Client: What chemical problem does this site pose? The target is a Toprim domain-containing protein from a Candidatus Aenigmatarchaeota archaeon.

Target: MDKEMEAFLELKNLVEKMNVEISCVLVEGRKDKEALQKIGYKGKIVYANELRKAKGKIVILTDFDEEGKEIAKRIIRILGERNVDMFFRNEIGKILKSIGRNDIQAISNLCKKYEKFL

Starting nanobody: QVQLQESGGGLVQAGGSLRLSCAASGGIEGFIFVAWFRQAPGKAREFAAGINLVYLSTDYEDSVKGRFTISRDNAKNTMYLQMNSLKPEDTAVYYCAALSADSSTSDDWKKNMDYWGKGTQVTVSS

Co-folded model of the target and the binder:
């Protein structure tokens, strides 16, 4: 099984756990929201600039480059560590890194490549 | 309880400069947006400058663009408004305002901030 297909299947399984375990996902933009919906996330998605709409246990899915990591740190300071789940963010980051990516857009690319398995 | 305190206002000649400061009790880390508003005599309070604390992006009213600069002091959790090339039309009470992450206020943040300072007078003489 190639690395990209393995990453795609791991992301699908992880997102199904997110559908059960978390209250909302924070994203930077519309394309990030669409990528999460395409891979099967069915819960609430809130834009980071509308942070007040995020309630409950929150997963932050800004990109994993330096800028995206700094945005995530600021969000954690604003929301408080108790309200943020880092497990899913960290696991998604590891999966994307395994295929040389650090951006949420990679999820959309994997969905296009493996559309038949959605 | 959050309290905002402005300082740095005063009387200045046209063409001059002033620097306003806004300190928040407990720091600014719990806010998603901080802004300066101003109210000239007999007019409605209006947005002048703001900074989004998630993205660190800034926004300015057209009449102050290029003359005013909003910034923050990372070490002290203080926000500043540097006002250059001041005009008599800039005469107003200037208010610091903040929007909290846990607020139930409407999404029209330029009109509906959660916390307001008492204001500081800026008077620009010709």
């Amino acid at each position: 099984m190639d690395k990209e297909m393995e990453a795609f299947l791991e992301l699908k399984n992880l997102v199904e756990k997110m559908n059960v375990e978390i209250s909302c996902v924070l994203v930077e933009g519309r394309k990030d929201k669409e990528a999460l919906q395409k891979i099967g996330y069915k819960g609430k998605i809130v834009y980071a600039n509308e942070l007040r709409k995020a309630k409950g246990k929150i997963v932050i899915l800004t990109d994993f480059d330096e800028e995206g990591k700094e945005i995530a740190k600021r969000i954690i300071r604003i929301l408080g560590e108790r309200n943020v789940d880092m497990f899913f963010r960290n696991e998604i980051g590891k999966i994307l890194k395994s295929i040389g990516r650090n951006d949420i857009q990679a999820i959309s690319n994997l969905c296009k490549k493996y559309e038949k398995f959605l | 309880q959050v309290q905002l305190q402005e300082s740095g206002g005063g009387l200045v000649q046209a063409g001059g400069s002033l620097r306003l400061s806004c300190a928040a009790s407990g720091g600014i880390e719990g806010f998603i947006f901080v802004a300066w508003f101003r109210q000239a005599p007999g007019k409605a309070r209006e947005f002048a400058a703001g900074i989004n604390l998630v993205y660190l992006s800034t926004d300015y009213e057209d009449s102050v663009k290029g003359r005013f600069t909003i910034s923050r002091d990372n070490a002290k959790n203080t926000m500043y408004l540097q006002m250059n090339s001041l005009k008599p039309e800039d005469t107003a009470v200037y208010y610091c305002a903040a929007l909290s992450a846990d607020s139930s206020t409407s999404d029209d943040w330029k009109k509906n901030m959660d916390y307001w300072g008492k204001g500081t007078q800026v008077t620009v003489s010709s």

Consultant: A binder must cover greasy side chains set among charged ones. The target's helices present Leu51, Ile71, Ile75 and Ile78 alongside Arg52, Arg74 and Arg77, with Ala48 and Asn49 in a loop. Structures and outcomes here are all computed, not measured. Numbering is sequential along each chain, not by an antibody scheme.

Client: Would E29R+G30K+L56N, in CDR1 and CDR2, be a step backward for the nanobody?

Consultant: No, the prediction is more like standing still. Binder Arg29 loses the glutamate's faint contact with target Arg77 and Ile78. Lys30 rests on Ile78, which glycine only grazed, and Asn56 lies against Arg74 as leucine did. Gains and losses may cancel. The starting design remains our template, the best so far.

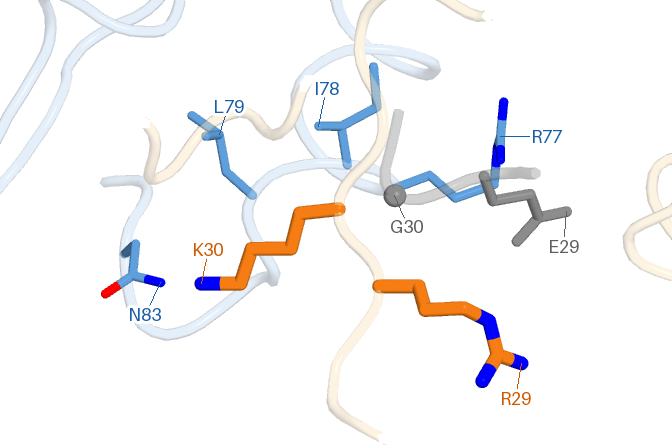
G30K and E29R near target Arg77, Ile78 and Leu79, with old side chains gray, new ones orange and target residues blue. Each close-up shows one of several predicted models, with close polar atoms joined by dashes; the text follows the consensus of the predictions, so the two can differ.

Client: Does A101V, in CDR3, compromise recognition of the target?

Consultant: No, predicted recognition improves. Alanine hardly reaches target Arg52 and Ile78, whereas valine packs against both and against Leu51. Its two extra methyl groups probably bury more of this greasy patch. A101V joins the template.

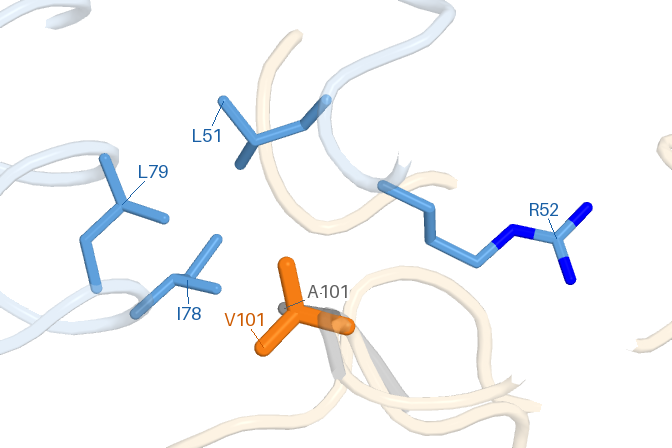
A101V with target Leu51, Arg52, Ile78 and Leu79.

Client: I32Q+S104W+D107N, in CDR1 and CDR3: good idea or bad idea for binding?

Consultant: Neither, really. Predicted binding holds steady, so the template stays. Binder Ile32 lay against target Arg52 and Ile78; glutamine instead contacts Leu51 and hydrogen-bonds to the backbone of Ala48, Asn49 and Leu51. Trp104 covers Glu50 and Arg52, where serine made little contact, while Asn107 trades a salt bridge to Arg52 for a hydrogen bond. Binder Val101 also loses Ile78, so this looks like an even exchange.

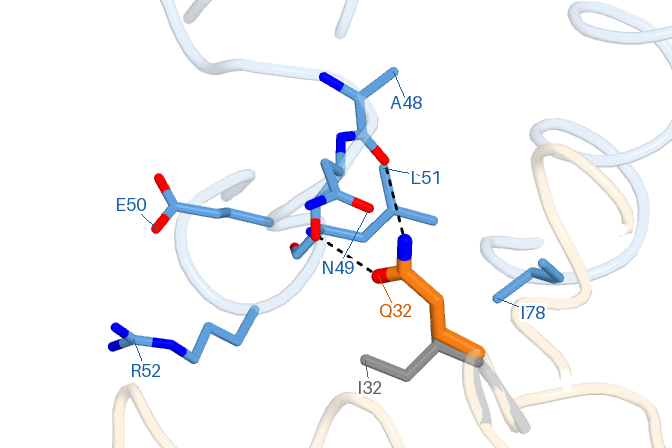
I32Q with target Ala48, Asn49, Leu51, Arg52 and Ile78.

Client: Would L53Y, in CDR2, set the binder back?

Consultant: No, it is expected to stand still. Both side chains only skim target Arg74 and Ile78, so the ring finds no new packing. We keep leucine.

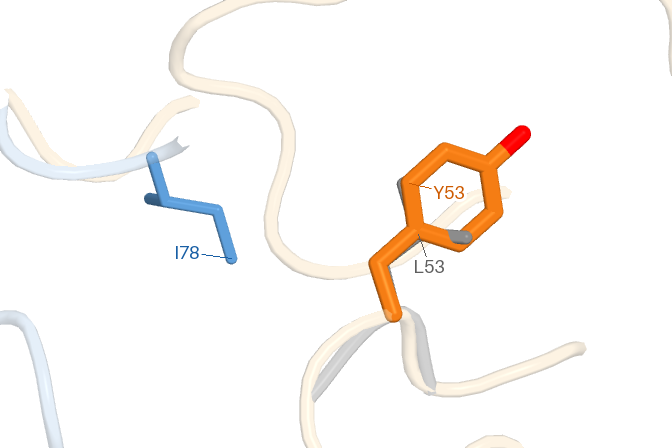
L53Y beside target Ile78.

Client: Does I32D, in CDR1, compromise recognition?

Consultant: Yes, severely: the prediction no longer places the binder with confidence. Isoleucine packed against target Arg52 and Ile78. Glutamine was tolerated here alongside other replacements, so polarity alone seems an unlikely cause. More likely, a short, charged side chain sheds water without adequate compensation. Ile32 stays.

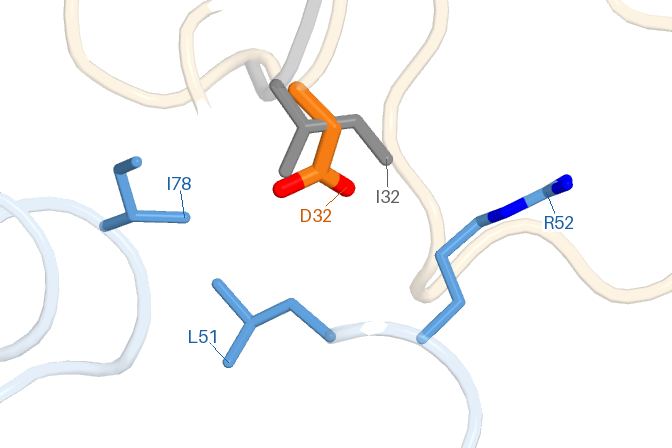
I32D laid onto the template's pose, with target Leu51, Arg52 and Ile78.

Client: Is Y55R+S103D+D107Q, in CDR2 and CDR3, a good or bad idea?

Consultant: Bad idea; predicted binding drops sharply, with no reliable pose. In the template, which we keep, Tyr55 covers target Ala48, Asn49 and Ile71, Ser103 brushes Arg52, and Asp107 forms a salt bridge with it. Swapping the ring for a positive charge near target Arg74 is a plausible culprit, but this round cannot separate the three.

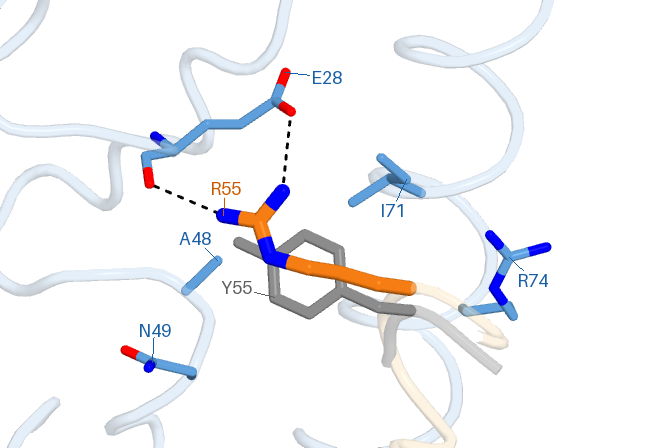
Y55R with target Glu28, Ala48, Asn49, Ile71 and Arg74.

Client: Would G30R, in CDR1, be a step backward?

Consultant: No, modelled binding stays level. Like glycine, arginine only grazes target Arg77 and Ile78, so its charge probably remains in water. Elsewhere, binder Leu99 gains contact with Arg52 while Ile32 loses Ile78. The template stands.

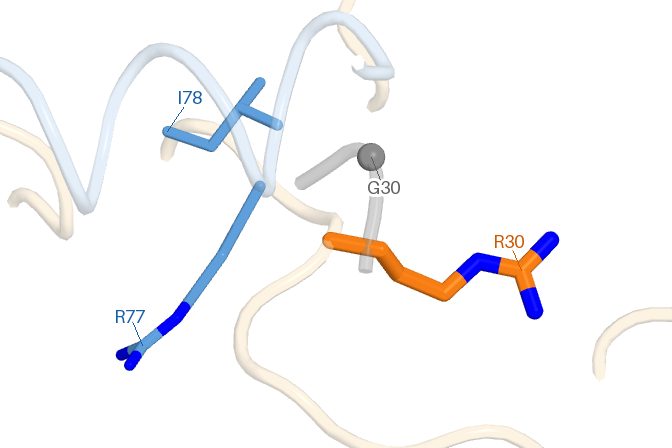
G30R near target Arg77 and Ile78.

Client: Does recognition suffer with V54A, in CDR2?

Consultant: No, computed recognition is about the same. Alanine gives up valine's packing on target Ile75, and binder Ile32 and Tyr55 lose touch with Ile78 and Asn49 respectively. The backbone hydrogen bond to Arg74 survives, and may matter more than side-chain size. We retain valine.

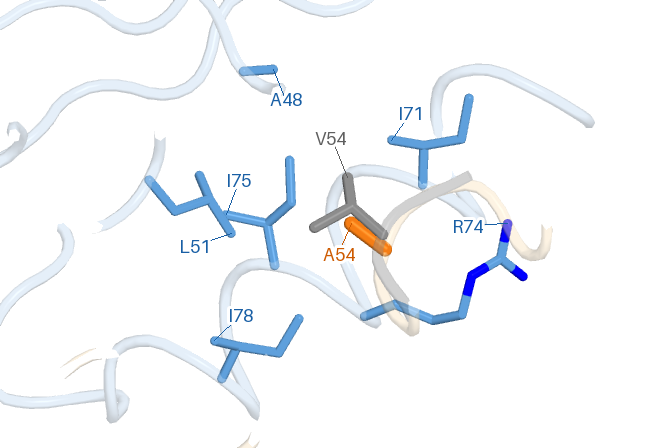
V54A among target Leu51, Ile71, Arg74, Ile75 and Ile78.

Client: T105Y, in CDR3: good idea or bad?

Consultant: Bad idea; predicted binding falls, so threonine stays. The contacts don't explain why: tyrosine keeps the backbone hydrogen bond to target Arg52, and binder Ser103 adds another. Perhaps the loop accommodates the bulky ring poorly.

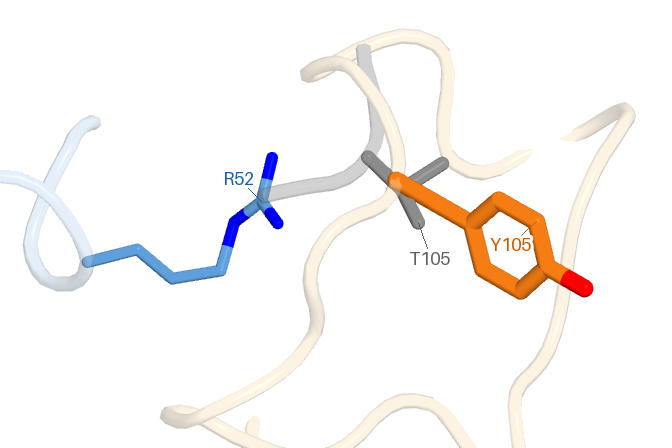
T105Y beside target Arg52.

Client: Would S100A, in CDR3, lose ground?

Consultant: No, the prediction hardly moves, and neither does the template. Both residues have only marginal contact with target Arg52, though binder Leu99 now packs against it. The serine hydroxyl appears dispensable.

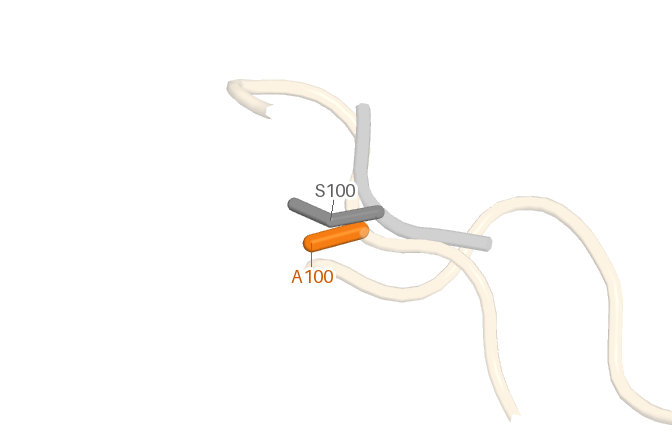
S100A, with no target residue close enough to draw.

Client: Does V54D, in CDR2, compromise recognition?

Consultant: Yes, predicted recognition is badly compromised, and no dependable pose emerges. Valine sits against target Ile75, its backbone bonded to Arg74. Since alanine was tolerated, lost bulk is an unlikely explanation. Burying a carboxylate among hydrophobic residues probably costs more than the nearby arginine repays. Val54 stays.

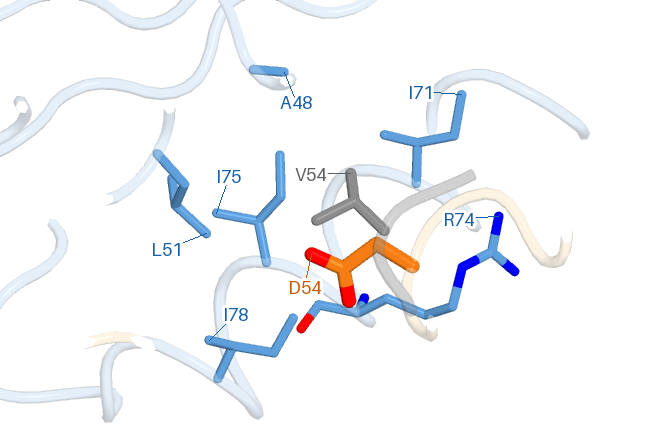
V54D laid onto the template's pose, among target Leu51, Ile71, Arg74, Ile75 and Ile78.

Client: Is S106G, in CDR3, good or bad for binding?

Consultant: Neither; expected binding holds steady. Serine and glycine both sit at the fringe of target Arg52, so removing the side chain apparently sacrifices little. The template is unchanged.

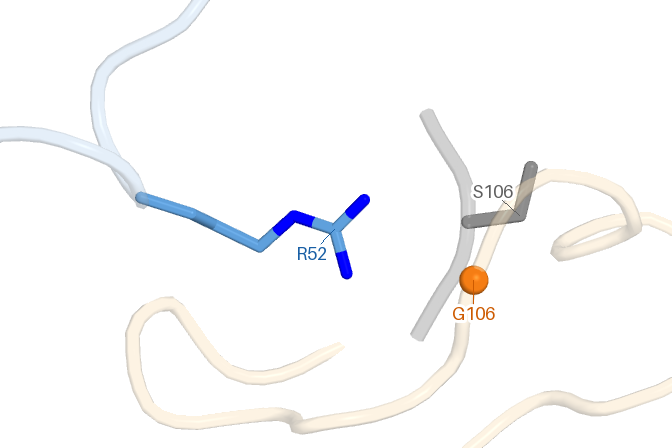
S106G beside target Arg52.

Client: Would Y55F, in CDR2, be a step backward?

Consultant: No, it is predicted to mark time. Phenylalanine covers target Ala48, Asn49 and Ile71 just as tyrosine does, suggesting that the ring does the work without needing the hydroxyl. We keep tyrosine.

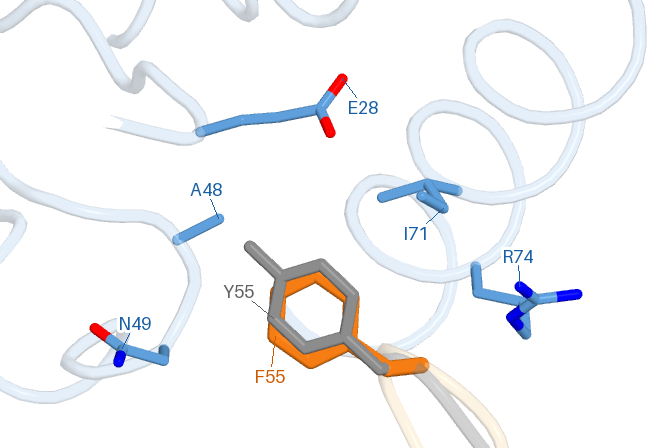
Y55F with target Glu28, Ala48, Asn49, Ile71 and Arg74.

Client: Does S104N, in CDR3, hurt recognition?

Consultant: No, modelled recognition is essentially unaffected. Serine brushed target Arg52, and asparagine makes no lasting contact. With tryptophan also tolerated in an earlier combination, this position seems permissive. Serine stays.

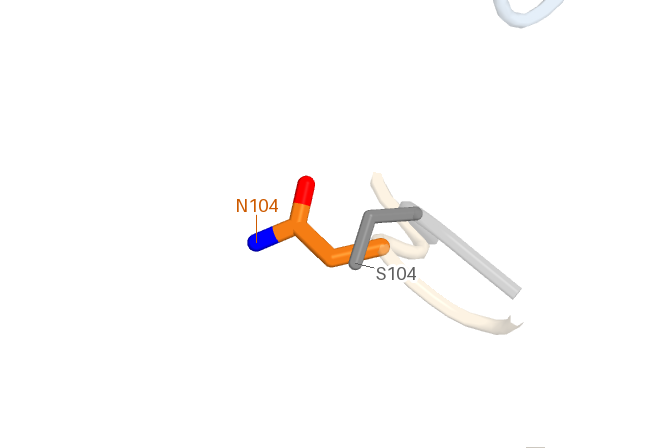
S104N, with no target residue within drawing range.

Client: F31L+S103G+D108N, in CDR1 and CDR3: good idea or bad idea?

Consultant: Good idea; predicted affinity rises, and this becomes the template. Like their predecessors, binder Leu31 and Gly103 only skim target Ile78 and Arg52 respectively, and Asn108 has no stable contact. The differences lie elsewhere: Arg52 loses binder Ile32 but gains packing from Leu99, a backbone hydrogen bond from Ser100 and a salt bridge from Asp114. CDR3 may settle differently around it, though no single replacement can take the credit.

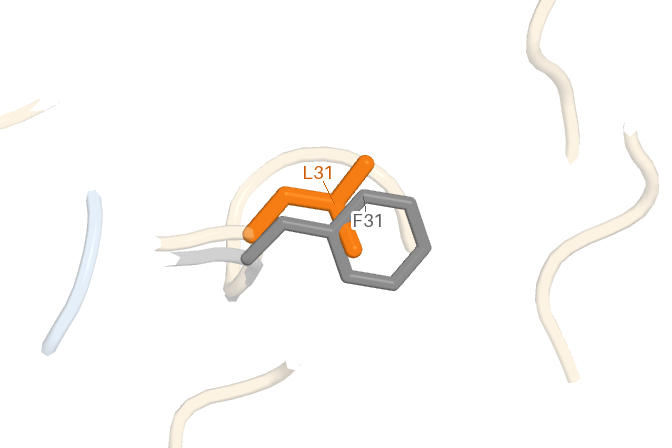
F31L, with no target residue near enough to show.

Client: Which design comes out best overall?

Consultant: The one carrying A101V and F31L+S103G+D108N. It is predicted to bind far better than the start, with moderate confidence in the interface.

Final nanobody: QVQLQESGGGLVQAGGSLRLSCAASGGIEGLIFVAWFRQAPGKAREFAAGINLVYLSTDYEDSVKGRFTISRDNAKNTMYLQMNSLKPEDTAVYYCAALSVDGSTSDNWKKNMDYWGKGTQVTVSS

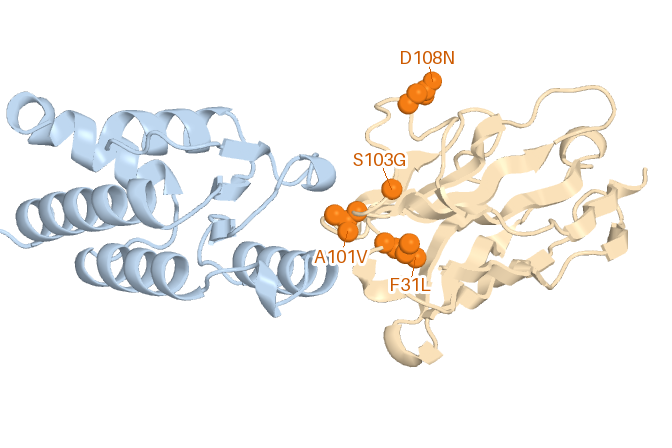
The final complex, target pale blue and binder pale orange, with side chains that differ from the start as orange spheres.

Client: So what does this target want from a binder?

Consultant: The predictions favor nonpolar cover for its hydrophobic patch, with polar partners for its arginines. In CDR2, that means a small nonpolar residue at 54, facing target Leu51 and Ile75 with its backbone bonded to Arg74, and an aromatic ring at 55 over Ala48, Asn49 and Ile71. Binder Leu56 rests on Arg74, though asparagine also fitted in combination.

In CDR3, they favor valine over alanine at 101, against target Leu51 and Ile78, with binder Leu99, the Ser100 backbone and Asp114 gathered around target Arg52. Single replacements at binder positions 30, 53, 104 and 106 offer little. The predictions argue against tyrosine at 105 and, most strongly, aspartate at 32 or 54: nearby arginines do not make a greasy surface a good home for an acid.